# Mutating a nanobody against a phage helix-turn-helix protein

The target is a helix-turn-helix DNA binding domain protein from unclassified Caudoviricetes, possibly just one domain of it.

Target sequence: MSKRVNDLYREIWDTEFQLGQKKDEFNKKVSELNRQLVYDASCRLEAYAKEGKLGNFEATVIINDMLSKMK

Starting nanobody, numbered sequentially along the chain: QVQLQESGGGLVQAGGSLRLSCAASGNTGLIFYMGWYRQAPGKEREFVASIHILGNTFYADSVKGRFTISRDNAKNTVYLQMNSLKPEDTAVYYCAVIAISMGSGIIVNIYWGQGTQVTVSS

The two are predicted to dock like this:
């Protein structure tokens, strides 16, 4: 097998490895986003709870808004 | 449907402690919020403490440093440890749960317990 073919096999393997690493980075970013969205929804619910205004309507709006933004 | 079972109320001397429990059962779905509210005679119901799905906690100013909220996710149970109790803490304590049900659509509901009496004598 020529040196050129061997070099191409190595380059393809390296590229596949980098794609795997980028996929892992993407998954971590999605997790961070979703976690922040949940925390923000919790803070919004709490604001209504402390004012004595937390009801089904407010909870539904807040939770659906959070879910619509999650990946 | 979700059912809430509160327990742990009673009569206690000022300065004493009580631990309230609220177990959620039935088709709970995803429990996003578990909290405690209280209502004294002749007063509006007020927020006491909450614990949210990520474990983050919130407290009313009147109970900070004295009350601790915690949960056991495996049992769908929330606890309120009440220390350094004062006569002003006398109230019916209600458990509240926000649950997200996922079937053919997403449904969000707030469920309330029937309440447990806490009486703090001076």
């Amino acid at each position: 097998m020529s040196k050129r073919v061997n070099d191409l096999y190595r380059e393809i393997w390296d590229t596949e490895f980098q794609l795997g690493q980028k996929k892992d980075e993407f998954n971590k970013k999605v997790s961070e986003l979703n976690r922040q969205l949940v925390y923000d929804a919790s803070c919004r619910l709490e604001a209504y709870a402390k004012e004595g205004k937390l009801g089904n309507f407010e909870a539904t709006v807040i939770i659906n808004d959070m879910l619509s933004k999650m990946k | 449907q979700v059912q809430l079972q509160e327990s742990g109320g009673g009569l206690v001397q000022a300065g004493g402690s009580l631990r309230l429990s609220c177990a959620a059962s039935g088709n709970t779905g995803l429990i996003f919020y578990m909290g405690w509210y209280r209502q004294a005679p002749g007063k509006e119901r007020e927020f006491v403490a909450s614990i949210h799905i990520l474990g983050n906690t919130f407290y009313a100013d009147s109970v900070k440093g004295r009350f601790t909220i915690s949960r056991d996710n495996a049992k769908n149970t929330v606890y309120l440890q009440m220390n350094s109790l004062k006569p002003e803490d006398t109230a019916v304590y209600y458990c509240a749960v926000i649950a997200i049900s996922m079937g053919s659509g997403i449904i969000v509901n707030i469920y309330w317990g029937q309440g447990t009496q806490v009486t703090v004598s001076s």

All structures and binding changes here are computed predictions, and none has been confirmed by measurement.

## Asn56 to Asp

The binder's Asn56, in CDR2, grazes the target's Tyr39 and Ser42. With Asp in its place, the predicted interface becomes weaker than in the starting design, which remains the running best.

The mutant has no reliable placement on the target. Asp keeps the shape of Asn but gains a negative charge and loses a hydrogen bond donor, either of which may be unwelcome here.

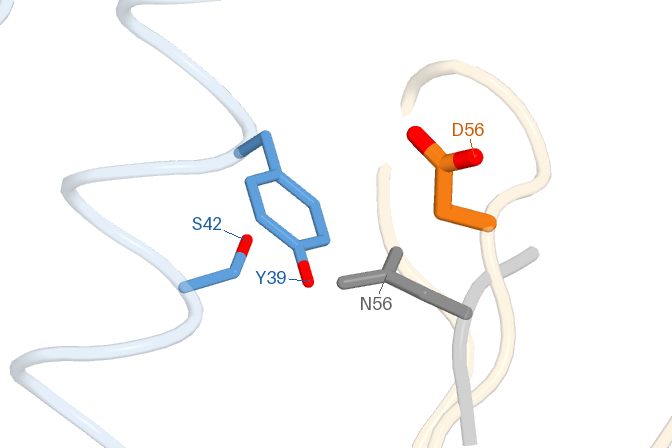
Asn56 to Asp beside the target's Tyr39 and Ser42, with the old side chain gray, the new one orange and target residues blue. Here and below, any dashes link polar atoms that lie close in one sampled model; some don't hold up in repeat predictions, and the text doesn't count them.

## Phe32 to Trp

Phe32, in CDR1, rests against the target's Val38, Leu45, Ile63 and Met66. The Trp variant is predicted to lose affinity and is set aside.

Its position on the target is uncertain. Trp is still aromatic, but its double ring may be too bulky for this hydrophobic patch.

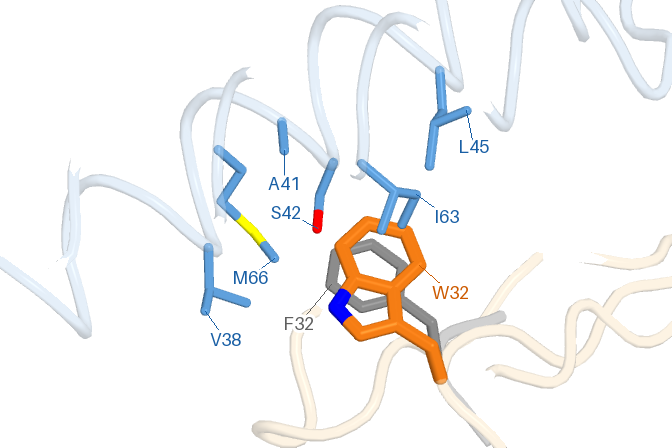
Phe32 to Trp with the target's Val38, Leu45, Ile63 and Met66.

## Asn56 to Asp and Ile107 to Thr

This mutant changes the binder's Asn56, at the edge of the target's Tyr39 and Ser42, along with CDR3's Ile107, which has no consistent contact. The pair is expected to hinder binding and is not kept.

No clear binding arrangement emerges. Asp56 is unfavorable alone, so we learn only that the smaller, more polar Thr does not rescue it.

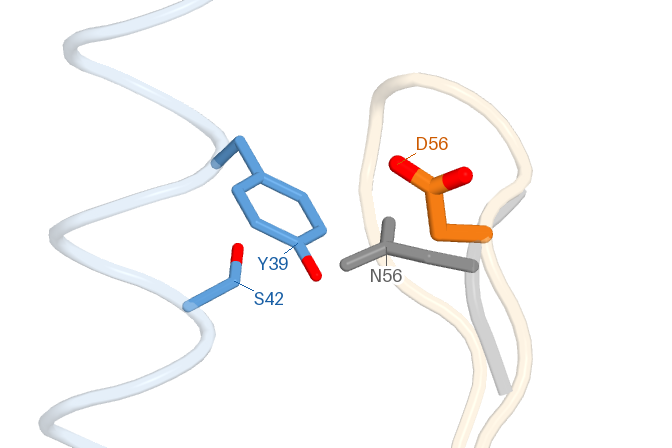
Asn56 to Asp near the target's Tyr39 and Ser42.

## Asn56 to Asp and Ser104 to Gly

Here the same CDR2 mutation, next to the target's Tyr39 and Ser42, accompanies a change at CDR3's Ser104, which makes no lasting contact. When both are modeled, the complex is destabilized, and the starting design stays.

The mutant's placement is unresolved. Gly can loosen a loop, but Asp56 alone could account for the loss.

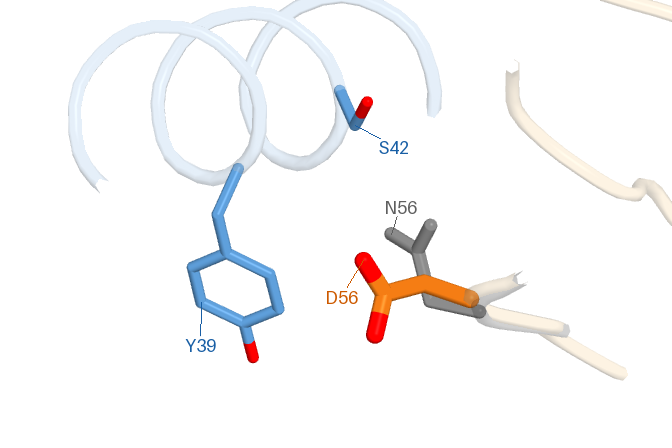
Asn56 to Asp alongside the target's Tyr39 and Ser42.

## Ile110 to Gly

Ile110, in CDR3, lies against the target's Leu54, Gly55, Asn56 and Ala59, and forms a backbone hydrogen bond to that Asn56. Once it becomes Gly, the predicted interaction is undermined, so Ile stays.

The new contacts cannot be established. Gly could still make the backbone bond, but it probably gives up both hydrophobic contact and the stiffness that holds the backbone in place.

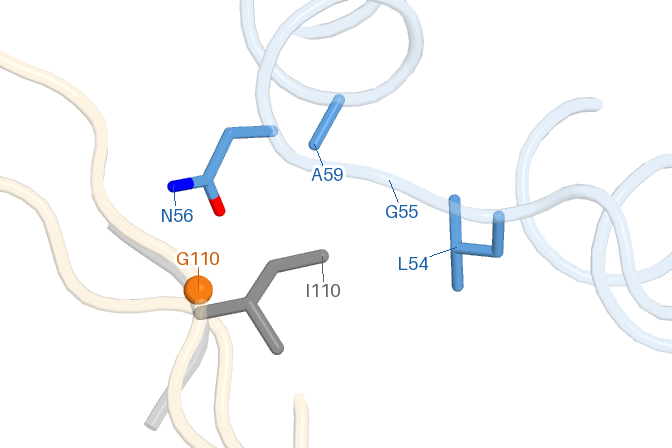
Ile110 to Gly with the target's Leu54, Gly55, Asn56 and Ala59.

## Asn109 to Tyr

The binder's Asn109, in CDR3, only brushes the target's Asn56. With Tyr there, the computed interface becomes weaker, and the mutation is dropped.

The mutant finds no dependable fit. A large ring might disturb neighboring Val108 and Ile110, which both touch the target, but the faint original contact explains little.

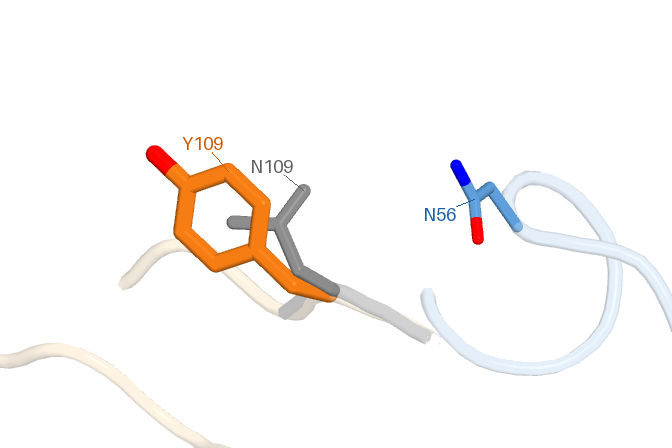
Asn109 to Tyr near the target's Asn56.

## Ile100 to Leu

CDR3's Ile100 leans on the target's Ile63. The Leu variant loses predicted affinity and is discarded.

It cannot be placed with confidence. Leu is the same size and similarly hydrophobic, so the likely difference is shape: Ile branches closer to the backbone, which may suit this contact or the loop's conformation.

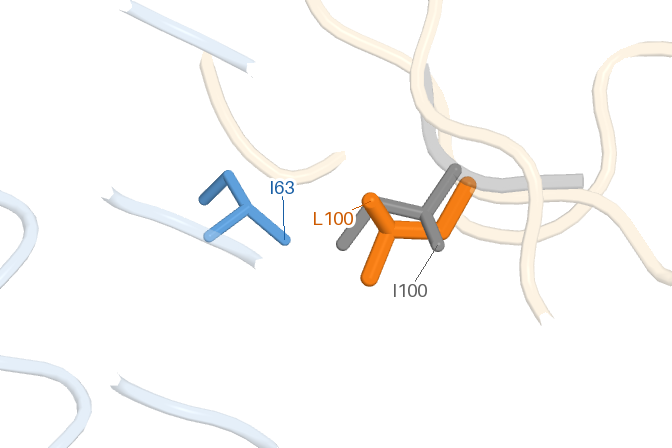
Ile100 to Leu beside the target's Ile63.

## Ser101 to Arg

Ser101, in CDR3, has no regular contact with the target. For this binder, Arg is predicted to help binding, and the mutant becomes the running best.

Arg101 makes no regular contact either, so the interface does not explain the gain. An indirect effect on the loop is possible.

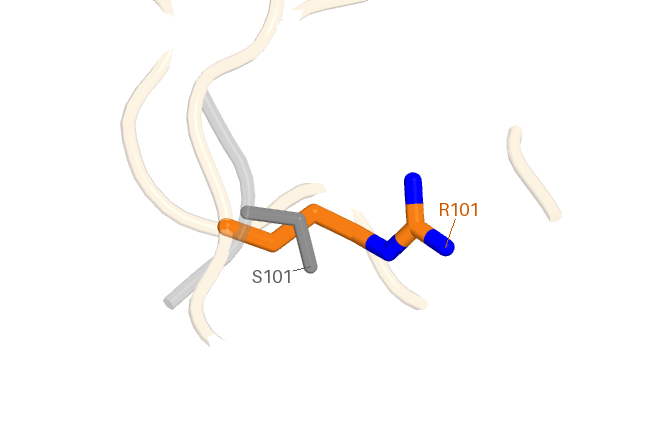
Ser101 to Arg, with no target residue close enough to draw.

## Ile110 to Gln

In the running best, now carrying Arg101, Ile110 still meets the target's Leu54, Gly55, Asn56 and Ala59. When Gln is modeled there, the complex is strongly destabilized, and Ile is retained.

No trustworthy arrangement appears. Gln restores the bulk that Gly lacks, but its polar amide is probably a poor partner for leucine and alanine.

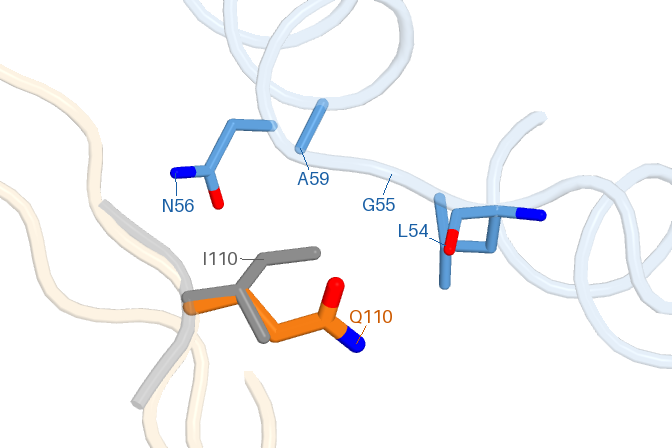
Ile110 to Gln with the target's Leu54, Gly55, Asn56 and Ala59.

## Asn56 to Asp, with Arg101 in place

The binder's Asn56 still skims the target's Tyr39 and Ser42. Once Asp replaces it, the predicted interaction is severely undermined, leaving the running best unchanged.

Placement is again uncertain. Asp is disfavored in both backgrounds, perhaps because of its charge, though such light contacts do not explain so large a loss.

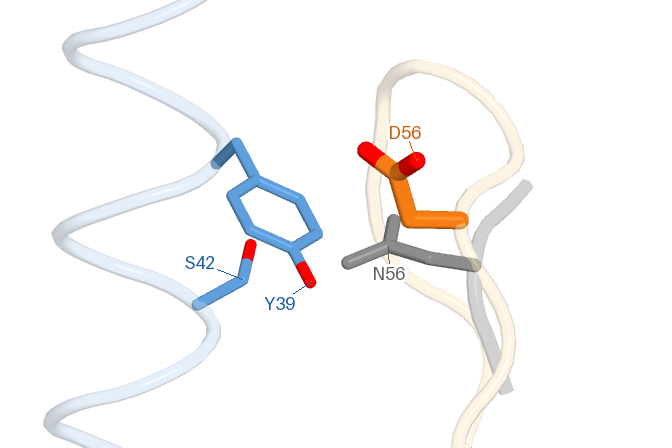
Asn56 to Asp next to the target's Tyr39 and Ser42.

## Ser50 to Asn

Ser50, in CDR2, hydrogen bonds to the target's Glu46. With Asn, the modeled interface becomes much weaker, so Ser stays.

The mutant has no well-defined position. Asn can also donate a hydrogen bond, but its longer side chain may crowd a space where a short hydroxyl fits.

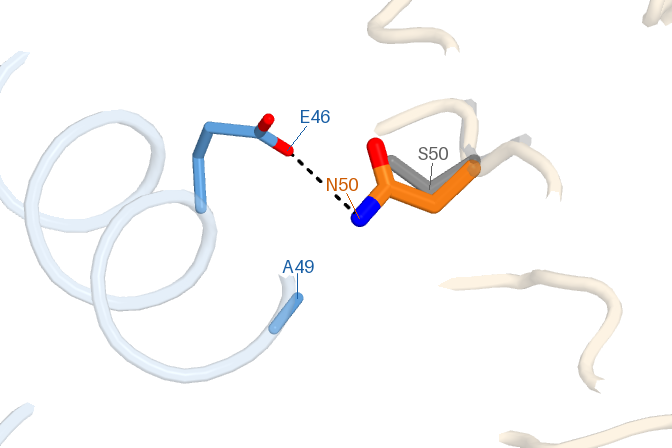
Ser50 to Asn with the target's Glu46 and Ala49.

## Ile53 to Lys

CDR2's Ile53 makes glancing contact with the target's Val38. The Lys variant is expected to lose affinity and is not carried forward.

Lys53 actually sits more fully against Val38. Valine offers nothing to offset a positive charge, which may be why closer contact brings no benefit.

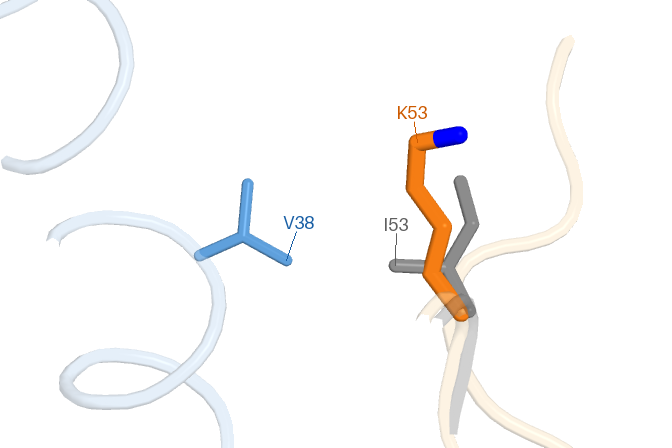
Ile53 to Lys beside the target's Val38.

## Tyr33 to Arg and Gly55 to Leu

The binder's Tyr33, in CDR1, rests on the target's Leu54, while its Gly55, in CDR2, has no persistent contact. Together the mutations help predicted binding, and both join Arg101 in the new running best.

Arg33 trades the Leu54 contact for a salt bridge with the target's Glu46, while the binder's framework Phe47 loses its contact with that glutamate. Leu55 makes no persistent contact. The charge pairing is a plausible source of the gain, but neither mutation is tested alone, so the credit belongs to the pair.

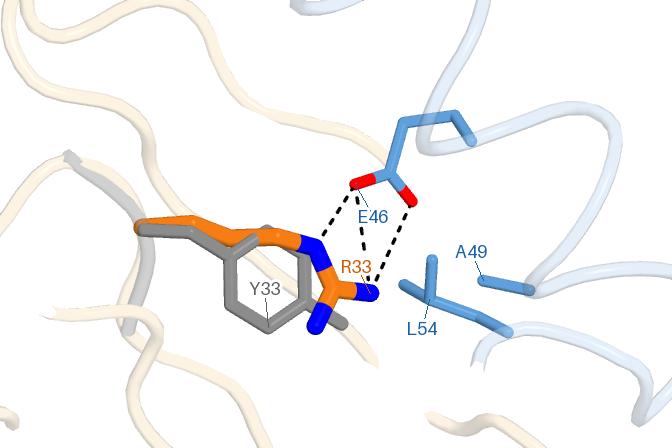
Tyr33 to Arg with the target's Glu46, Ala49 and Leu54.

## Phe32 to Ser and Phe58 to Tyr

Phe32 covers the target's Val38, Leu45, Ile63 and Met66, and CDR2's Phe58 now lies along its Ser42, Cys43 and Glu46. When both mutations are modeled, the complex is greatly destabilized, and neither is kept.

The binding arrangement is unclear. Small, polar Ser would leave the hydrophobic patch uncovered, whereas Tyr adds only a hydroxyl. Ser is the likelier cause, but the two cannot be separated.

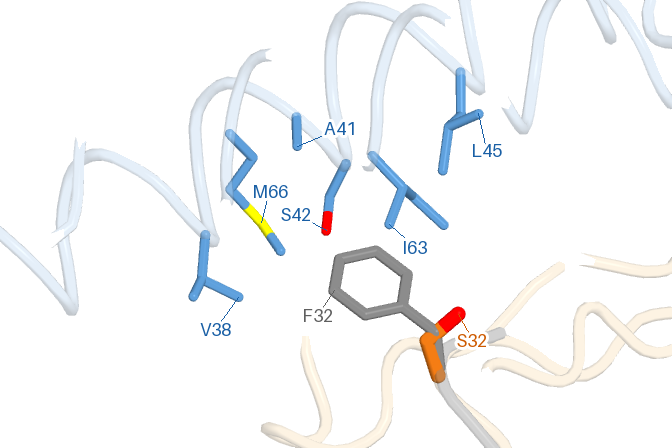
Phe32 to Ser, laid onto the earlier design's pose, with the target's Val38, Leu45, Ile63 and Met66.

## Ile110 to Ala

Ile110 retains its contacts with the target's Leu54, Gly55, Asn56 and Ala59. Once it becomes Ala, the computed interaction is sharply undermined, and the running best stands.

The mutant cannot be reliably positioned. Ala is nonpolar but small, so together with Gly and Gln it suggests that this site needs both bulk and hydrophobicity.

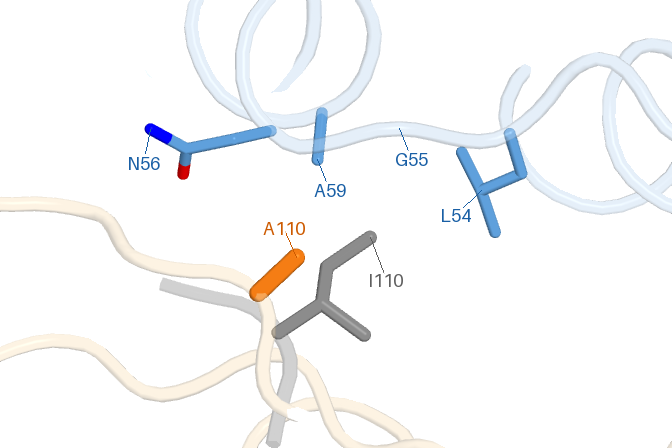
Ile110 to Ala with the target's Leu54, Gly55, Asn56 and Ala59.

## Phe32 to Leu

Phe32 spans the target's Val38, Leu45, Ile63 and Met66. With Leu, the predicted interface becomes far weaker, so Phe remains.

No convincing fit emerges. Leu is hydrophobic but lacks the broad, flat ring. With Trp also disfavored, the patch seems to select for phenylalanine's size and shape.

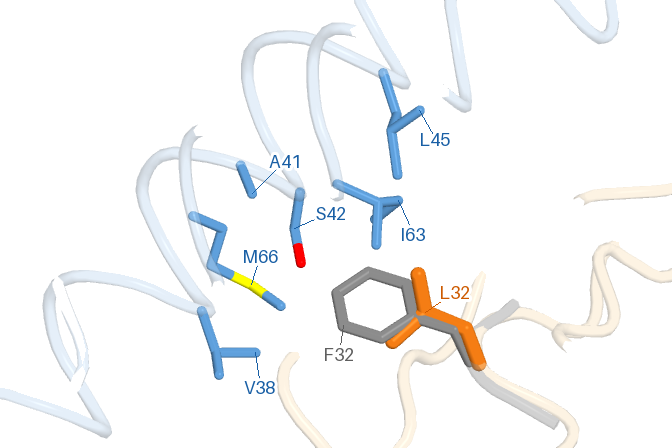
Phe32 to Leu with the target's Val38, Leu45, Ile63 and Met66.

## Phe32 to Leu and Asn109 to Leu

This mutant replaces both Phe32, on that same hydrophobic patch, and Asn109, which lightly touches the target's Asn56. It is predicted to lose a great deal of affinity and is set aside.

Its placement is uncertain. Leu32 alone causes a large loss, so we can say only that Leu109 does not compensate.

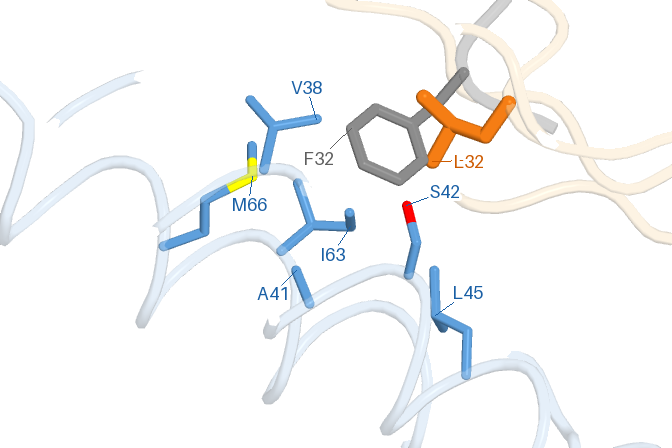
Phe32 to Leu among the target's Val38, Leu45, Ile63 and Met66.

## What the predictions favor

The overall best design carries Tyr33 to Arg, Gly55 to Leu and Ser101 to Arg. Its predicted binding is far better than the starting design's, with moderate confidence in the modeled interface.

Final sequence: QVQLQESGGGLVQAGGSLRLSCAASGNTGLIFRMGWYRQAPGKEREFVASIHILLNTFYADSVKGRFTISRDNAKNTVYLQMNSLKPEDTAVYYCAVIAIRMGSGIIVNIYWGQGTQVTVSS

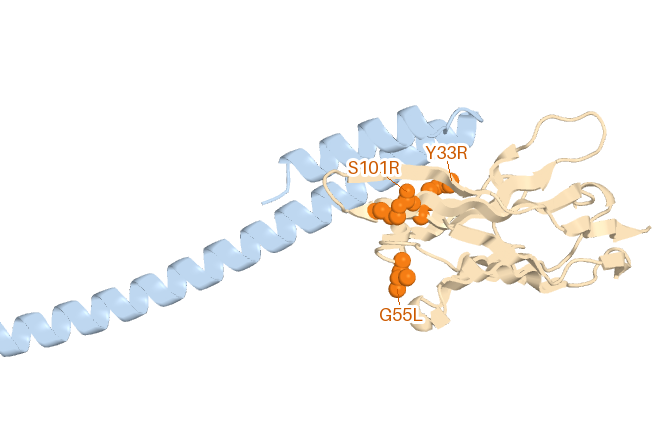
The final complex, with the target pale blue, the binder pale orange and the changed side chains as orange spheres.

The predictions favor closely fitted hydrophobic side chains. The binder's Phe32 covers the target's Val38, Leu45, Ile63 and Met66, while Ile100 meets Ile63 and Ile110 supplies nonpolar bulk around the target's Leu54 to Ala59. The binder's Leu54, Ile98, Ile106 and Val108 add further contacts, though they are untested.

The polar center is the target's Glu46, which takes a salt bridge from the binder's Arg33 and hydrogen bonds from its small Ser50 and from His52. His52 also bonds to the target's Ser42. Arg101, and Leu55 alongside Arg33, are worth keeping despite having no clear contact role.

On the binder, the predictions argue against Asp at 56, Lys at 53, Asn at 50, Tyr at 109, and small or polar residues at 110. Even conservative swaps, such as Leu at 100 or Trp or Leu at 32, are disfavored, suggesting that this target needs the right shape as well as the right chemistry.